Researcher: Which surface does this antibody Fv cover on its target, the thiamine biosynthesis protein ThiS from Bacteroidaceae?

The target sequence is: MDISFFTELAVKTLLCIYFHLFYFLMNRKMKVLVNNKEVKTGATTLSQLIEELALPMQGIAVAVDNRIVLRTEWTKCILREYMPIIIIKAACGG

The starting Fv is: VH: EVTLKESGPALVKPTQTLTLTCTFSGFSLNTFDIGVGWIRQPPGKALEWLANIFAIDAKQYNPSLKNRLTISKDTSKNQVVLTMTNMDPVDTATYYCARISPTGMGVWGQGTMVTVSS VL: DIQMTQSPSSLSASVGDRVTITCLASEDINDGLAWYQQKPGKAPKLLIYAADILRSGVPSRFSGSGSGTDYTLTISSLQPEDFATYYCQQYTPYSWTFGGGTKVEIK

Structure prediction before any mutation:
Amino acid sequence: MDISFFTELAVKTLLCIYFHLFYFLMNRKMKVLVNNKEVKTGATTLSQLIEELALPMQGIAVAVDNRIVLRTEWTKCILREYMPIIIIKAACGG
Amino acid sequence: EVTLKESGPALVKPTQTLTLTCTFSGFSLNTFDIGVGWIRQPPGKALEWLANIFAIDAKQYNPSLKNRLTISKDTSKNQVVLTMTNMDPVDTATYYCARISPTGMGVWGQGTMVTVSS
Amino acid sequence: DIQMTQSPSSLSASVGDRVTITCLASEDINDGLAWYQQKPGKAPKLLIYAADILRSGVPSRFSGSGSGTDYTLTISSLQPEDFATYYCQQYTPYSWTFGGGTKVEIK
């Protein structure tokens, strides 16, 4: 009787589920509205979308549904289909 | 700003073990959907994927090289380490690390050239 | 292991031409495909992921299409800066595979 065998099988099964979920997310296609323009994206969070758009993490303000989303909350803001996102750049040098 | 940089020996003798380190900044390997991958390119040849590691210590290896590769991470140092055993002159290549996210491998290191010569 | 057959291996075209590069997967990869541009001495640059999503900052003359096993990168009007080698890459849950590359030369 080998309890470590069942633990090992359970870990392998969870890793398999993890990889299929992760790769499902990588193939996910969604349309969001960035400054009133449709943008097709595979991003799942606002933070990922900002990164994909090659925008600086500093010096911008982001609003969703006319509400400011603080930079510390970007990783927790889950995108949804046709989410209205407004991005405003600060008037700084550069 | 997200950056990655590869480091390791430029010259390795056949049969030796190669150890490469990817040091990154601008992100942490602490969310379930972020990983680091290794890719190599022999001079004048195509890109070849080697291995990936993700935040939950999930790992994937190129099946043709699986017995020779080990990938690990040190989250406190923002490093990922690739070890490749039994090096051969055909393993001469530029080795890259890259950040993996749901939007692909969008940020790559500059690469490090490794020559395997007797 | 999924093989990626990329064609052509090289091509020459004039500025302004429409250029098409094809990748065939040995099995269905369900749009898990990326396209990269690589210039000599540089790391690859991601152009397109998920078969048809253009990365920000990539010129709109680049587009991806296809499904299942057949995928295409199109450059609608070739520019001098598009001289490079292009790679497709599949990223299914099991293993990742690059195509053999297509070298684009401008006449």

Modeller: It covers a helical face bearing Tyr18, Phe19, Phe22, Tyr23 and Met26, and a more polar region that includes Lys29, Lys40, Glu51 and Glu52. All structures and shifts in binding here come from computation, with no measurement to confirm them. Numbering is sequential along each chain; binder residues carry VH or VL, and unprefixed residues are the target's. Each design builds on the best so far, called the template.

Researcher: Does VH Arg99Leu compromise binding relative to the starting template?

Modeller: Yes, predicted binding is far weaker. In CDR-H3, VH Arg99 forms a salt bridge with Glu51, which leucine cannot make. Losing that pairing is a likely cause, though the variant has no reliable pose.

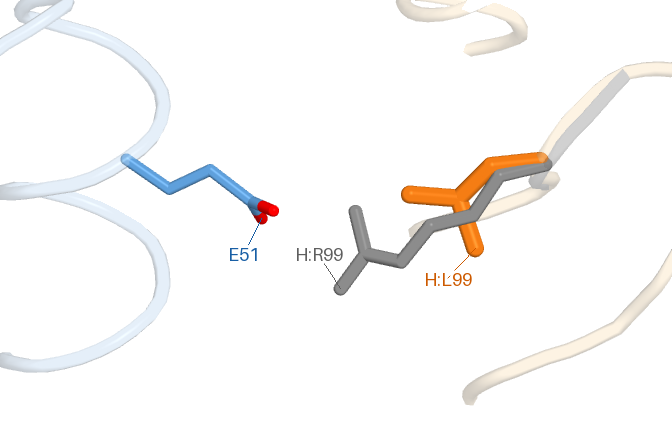
VH Arg99Leu is overlaid on the earlier pose near Glu51, with the old side chain gray, the new one orange and the target residue blue. These views use one predicted model apiece and draw its polar contacts as dashes; some don't hold up in repeat predictions, and the text doesn't count them.

Researcher: How would you classify VH Arg99Asn with VH Ile100Val: enhancing, neutral or detrimental?

Modeller: Detrimental, by prediction. Asparagine also lacks the charge to pair with Glu51, while VH Ile100 only grazes Phe22 in the template. The missing charge fits both replacements of VH Arg99, but the pose is uncertain and the valine may contribute.

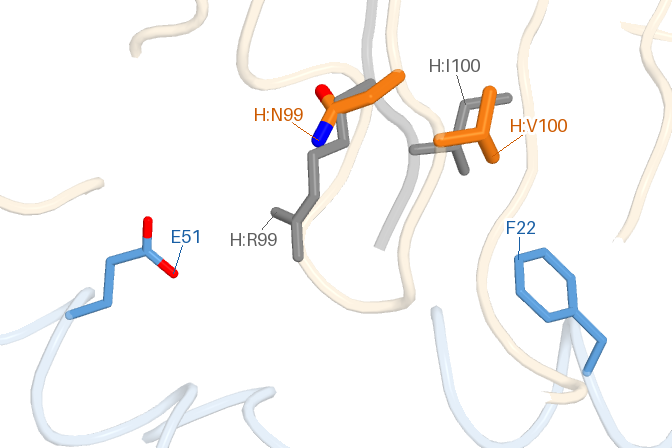
VH Arg99Asn and VH Ile100Val are shown with Phe22 and Glu51.

Researcher: Does VL Ala50Leu give better affinity than the template has?

Modeller: Yes, better predicted affinity, and it becomes the template. This CDR-L2 position keeps its backbone hydrogen bond to Lys29 and now packs against Asn27 and Lys29, although VL Ile53 loses its contact with that lysine. The larger side chain probably buries more surface, including the lysine's hydrocarbon stem.

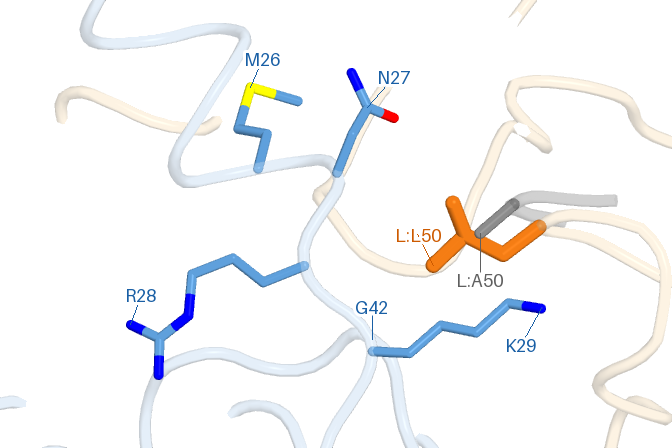
VL Ala50Leu is shown with Met26, Asn27, Arg28, Lys29 and Gly42.

Researcher: Which binds more tightly, the VH Asp33Gly design or the template?

Modeller: Neither; they look equivalent in the predictions, so the template stays. In CDR-H1, aspartate's hydrogen bonds to Thr44 and Gln48 give way to a backbone bond to Tyr18. Other VH residues gain packing on Tyr18 and Leu21, which may offset the loss.

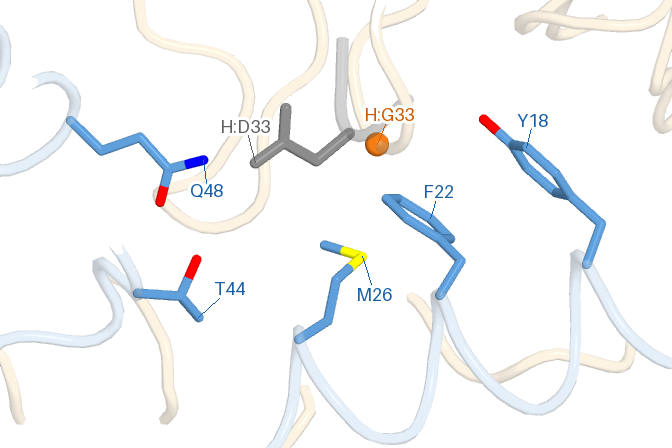
VH Asp33Gly is shown with Tyr18, Phe22, Met26, Thr44 and Gln48.

Researcher: Do VL Asp31Asn and VL Asp52Glu together compromise binding?

Modeller: Yes, modelled binding weakens. VL Asp31 in CDR-L1 forms a salt bridge with Lys29, whereas asparagine hardly reaches it. Glutamate at VL 52 preserves the bridges to Lys29 and Lys40. I suspect the lost charge, though neither change is isolated.

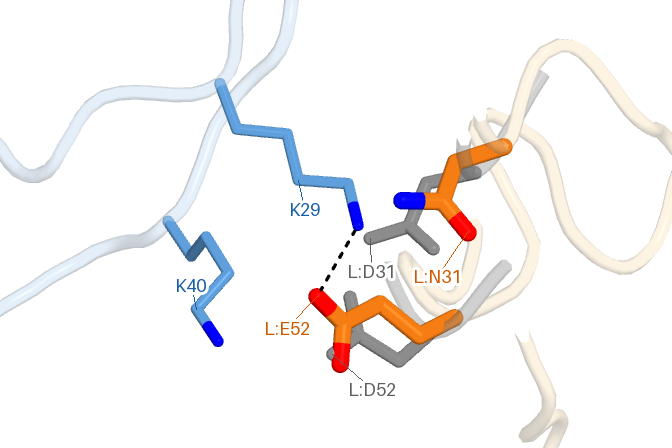
VL Asp31Asn and VL Asp52Glu appear beside Lys29 and Lys40.

Researcher: Is VL Leu50Asn with VL Pro93Arg enhancing, neutral or detrimental?

Modeller: Detrimental to predicted affinity. Asparagine keeps leucine's contacts and adds hydrogen bonds to the backbone of Met26 and Arg28. In CDR-L3, arginine retains proline's packing against His20 and Tyr23 and adds a hydrogen bond to His20. These gains don't explain the decline; burying polar groups or losing proline's rigidity might.

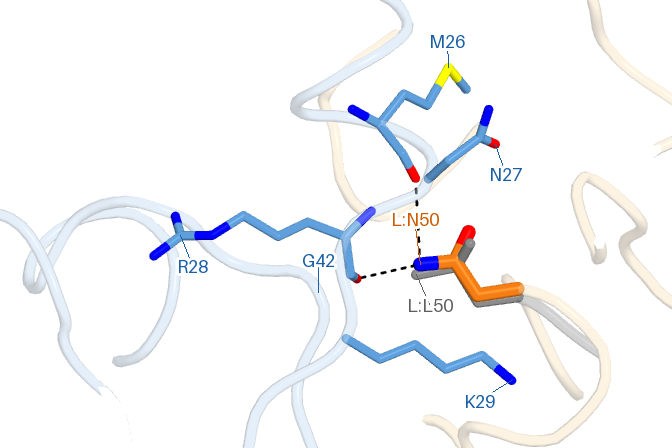
VL Leu50Asn appears among Met26, Asn27, Arg28, Lys29 and Gly42.

Researcher: Does VH Gln60Leu improve affinity over the template?

Modeller: No, computed affinity is about equal, and glutamine stays. Both side chains rest against Phe19 from CDR-H2, so extra hydrophobicity seems to offer little here.

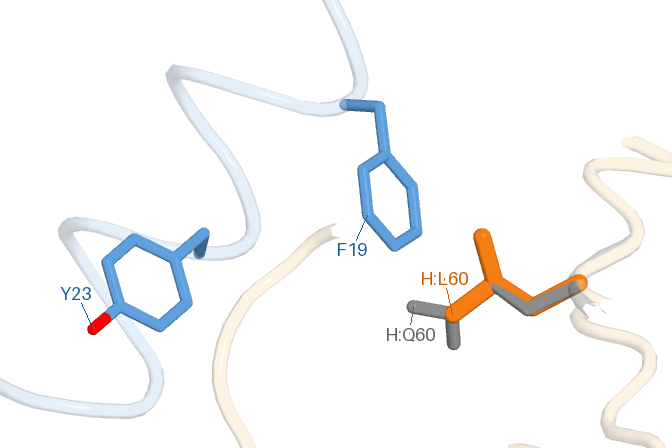
VH Gln60Leu is shown with Phe19 and Tyr23.

Researcher: Between VH Ser101Asp and the template, which holds the target more tightly?

Modeller: The template is predicted to. This CDR-H3 serine just brushes Met26, while aspartate brings a negative charge near Glu51. Repulsion is the likely cost, at the same glutamate that pairs with VH Arg99.

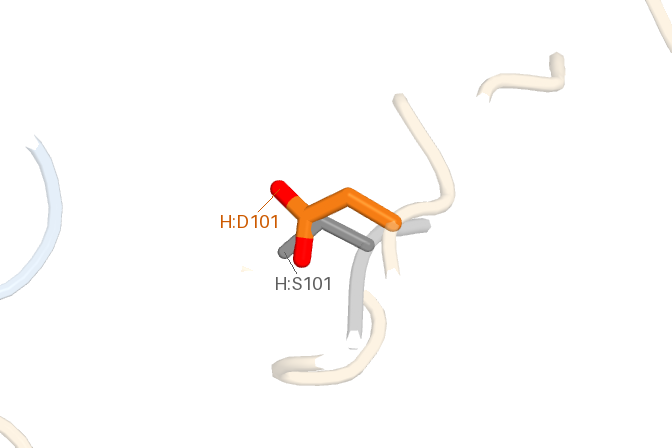
VH Ser101Asp is shown with no target residue close enough to draw.

Researcher: Does VH Asp33Trp compromise binding?

Modeller: Yes, it is expected to. Tryptophan trades the hydrogen bonds to Thr44 and Gln48 for packing against Phe22. Since glycine gives up those bonds with no net penalty, the trouble may lie in accommodating the bulky ring.

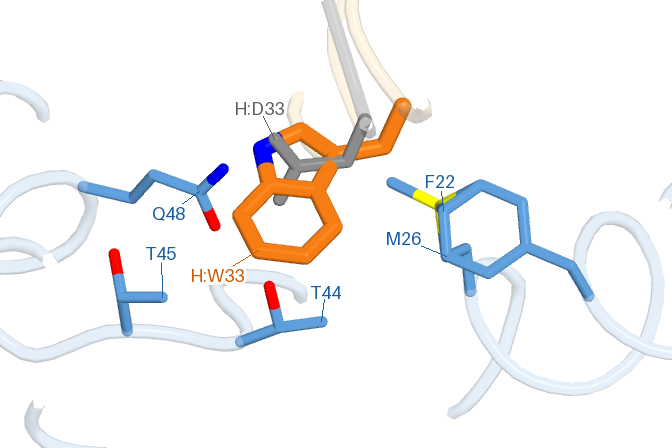
VH Asp33Trp appears with Phe22, Met26, Thr44, Thr45 and Gln48.

Researcher: How would you classify the effect of VL Asp52Trp on affinity?

Modeller: Strongly detrimental in the prediction. Aspartate bridges to both Lys29 and Lys40, and a large neutral ring cannot replace that attraction. This is an inference from the template, since the variant cannot be placed with confidence.

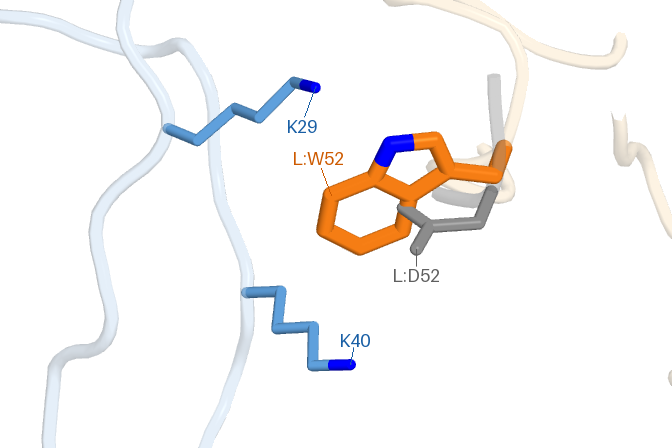
VL Asp52Trp is shown with Lys29 and Lys40.

Researcher: Does VL Gly32Ala with VL Tyr94Ser give better affinity?

Modeller: Yes, modelled affinity improves, and both changes enter the template. Glycine has no steady contact, and alanine only skims Asn27. VL Tyr94 touches His20 in the starting design, but has no lasting contact in the template, nor does serine. Elsewhere, VH Phe32 gains packing on Leu21 and VH Phe54 on Tyr18, while VL Pro93 leaves His20. The Fv may settle differently, but local contacts don't explain the gain, and neither change can be credited alone.

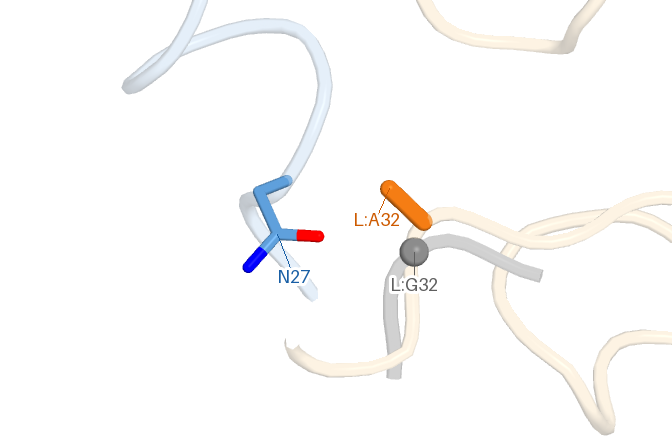
VL Gly32Ala is shown beside Asn27.

Researcher: Compare VH Ile56Val with this template: which binds more tightly?

Modeller: Neither, according to the predictions, so isoleucine stays. Both residues pack against Tyr18 from CDR-H2, suggesting that isoleucine's extra carbon matters little.

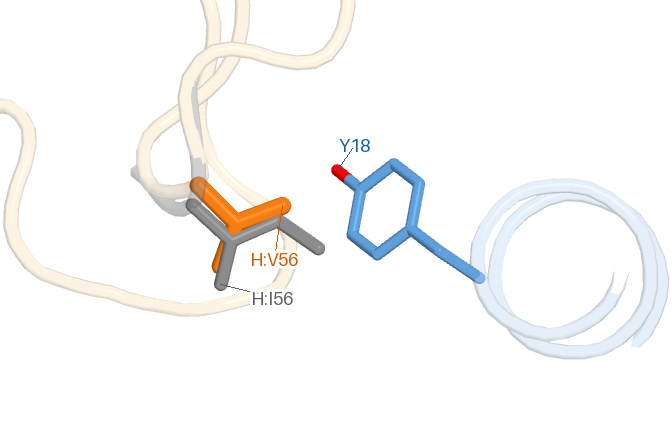
VH Ile56Val is shown beside Tyr18.

Researcher: Does VL Ile53Gln compromise binding relative to the template?

Modeller: Yes, predicted binding falls sharply. This CDR-L2 isoleucine lies against Lys40 and Thr41. A flexible, polar glutamine may be a poor substitute for that compact hydrophobic contact, though there is no dependable pose to show it.

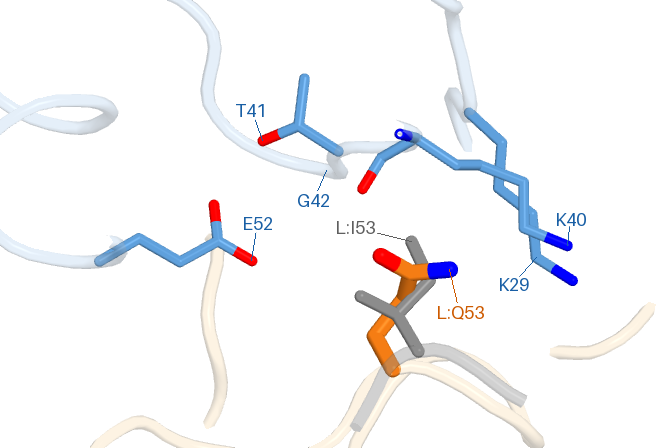
VL Ile53Gln appears with Lys29, Lys40, Thr41, Gly42 and Glu52.

Researcher: Would you call VH Ile34His enhancing, neutral or detrimental?

Modeller: Neutral for computed affinity, and the template stands. Isoleucine grazes Gln48, and histidine grazes Tyr18 and Phe22. CDR-H2 gains contacts with Leu14, Leu15 and Tyr18, while VH Asp33 and VH Pro102 lose Thr44, so the shifts may cancel.

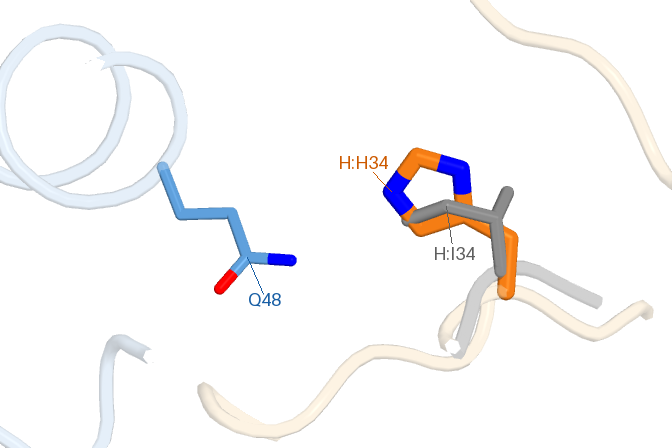
VH Ile34His is shown with Gln48.

Researcher: Does VH Gly35Ala give better affinity than the template has?

Modeller: Yes, predicted affinity is better, and this design becomes the template. Glycine makes no stable contact, whereas alanine's methyl group meets Phe22. VH Ile100 also gains packing on Phe22 and Met26, and VH Pro102 on Leu25. A snugger hydrophobic fit plausibly outweighs the contacts lost between VH Phe32 and Phe22, VH Asp33 and Thr44, and VH Ala58 and Tyr18.

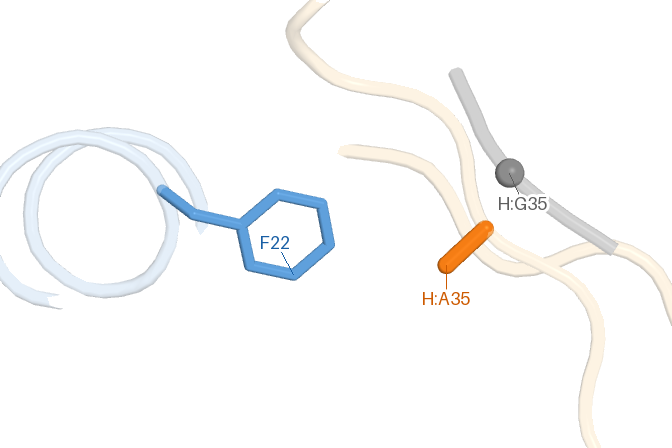
VH Gly35Ala is shown beside Phe22.

Researcher: Which is the tighter binder, VH Phe54Met or the template?

Modeller: They are predicted to be equivalent, so phenylalanine stays. Methionine covers the same Tyr18, Phe19 and Phe22 from CDR-H2. Hydrophobic bulk appears sufficient here, even without a ring.

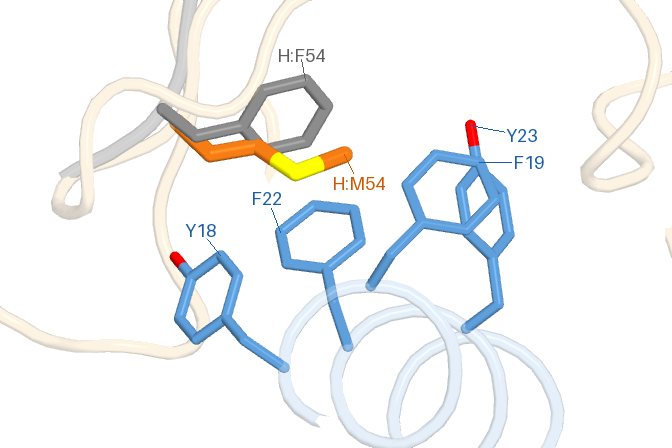
VH Phe54Met appears with Tyr18, Phe19, Phe22 and Tyr23.

Researcher: Do VH Phe32Leu and VH Ala35Arg together compromise binding?

Modeller: Yes, modelled binding is weaker. VH Phe32 packs against Tyr18, Leu21 and Leu25 and makes a backbone hydrogen bond to Tyr18; leucine holds none of these steadily. Arginine still meets Phe22, but puts a long, charged side chain against a hydrophobic surface. Either change could be responsible.

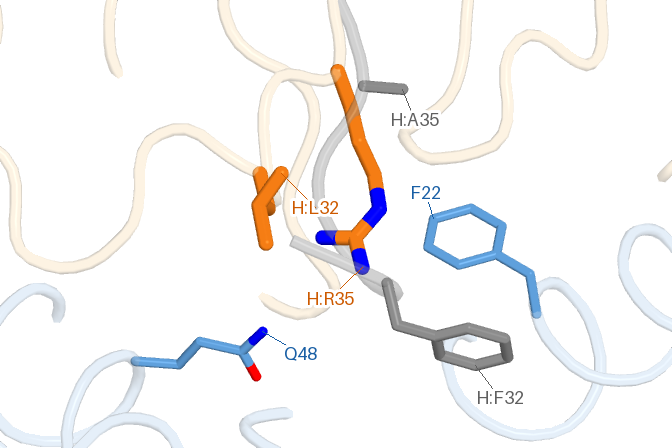
VH Phe32Leu and VH Ala35Arg appear with Phe22 and Gln48, with the old binder overlaid on the new pose.

Researcher: Which design is best overall?

Modeller: The one carrying VH Gly35Ala with VL Gly32Ala, VL Ala50Leu and VL Tyr94Ser. It is predicted to bind far better than the starting Fv, with moderate confidence in the modelled interface.

Its sequence is: VH: EVTLKESGPALVKPTQTLTLTCTFSGFSLNTFDIAVGWIRQPPGKALEWLANIFAIDAKQYNPSLKNRLTISKDTSKNQVVLTMTNMDPVDTATYYCARISPTGMGVWGQGTMVTVSS VL: DIQMTQSPSSLSASVGDRVTITCLASEDINDALAWYQQKPGKAPKLLIYLADILRSGVPSRFSGSGSGTDYTLTISSLQPEDFATYYCQQYTPSSWTFGGGTKVEIK

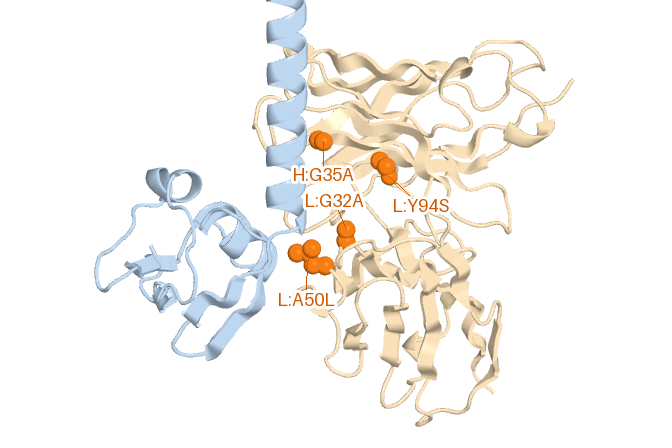
The whole final complex shows the target in pale blue and the binder in pale orange, with side chains that differ from the start as orange spheres.

Researcher: What does this target want from a binder?

Modeller: On the aromatic helix, the predictions favor close hydrophobic packing: a small alanine at VH 35 against Phe22, phenylalanine or methionine at VH 54, and isoleucine or valine at VH 56. VH Phe32 also covers this helix, though its contribution is not isolated, and VH 60 accepts glutamine or leucine.

On the polar region, they favor complementary charges, with VH Arg99 facing Glu51, VL Asp52 facing Lys29 and Lys40, and probably VL Asp31 beside Lys29. Aliphatic side chains belong next to those lysines too, as VL Leu50 and VL Ile53 suggest. VL Ala32 and VL Ser94 are favored as a pair, for reasons that remain unclear.

The predictions argue against removing those salt bridges, placing an acid at VH 101 near Glu51, putting glutamine at VL 53 or introducing tryptophan at VH 33. They also disfavor VH Leu32 combined with VH Arg35, and VL Asn50 combined with VL Arg93, despite the latter pair's extra hydrogen bonds.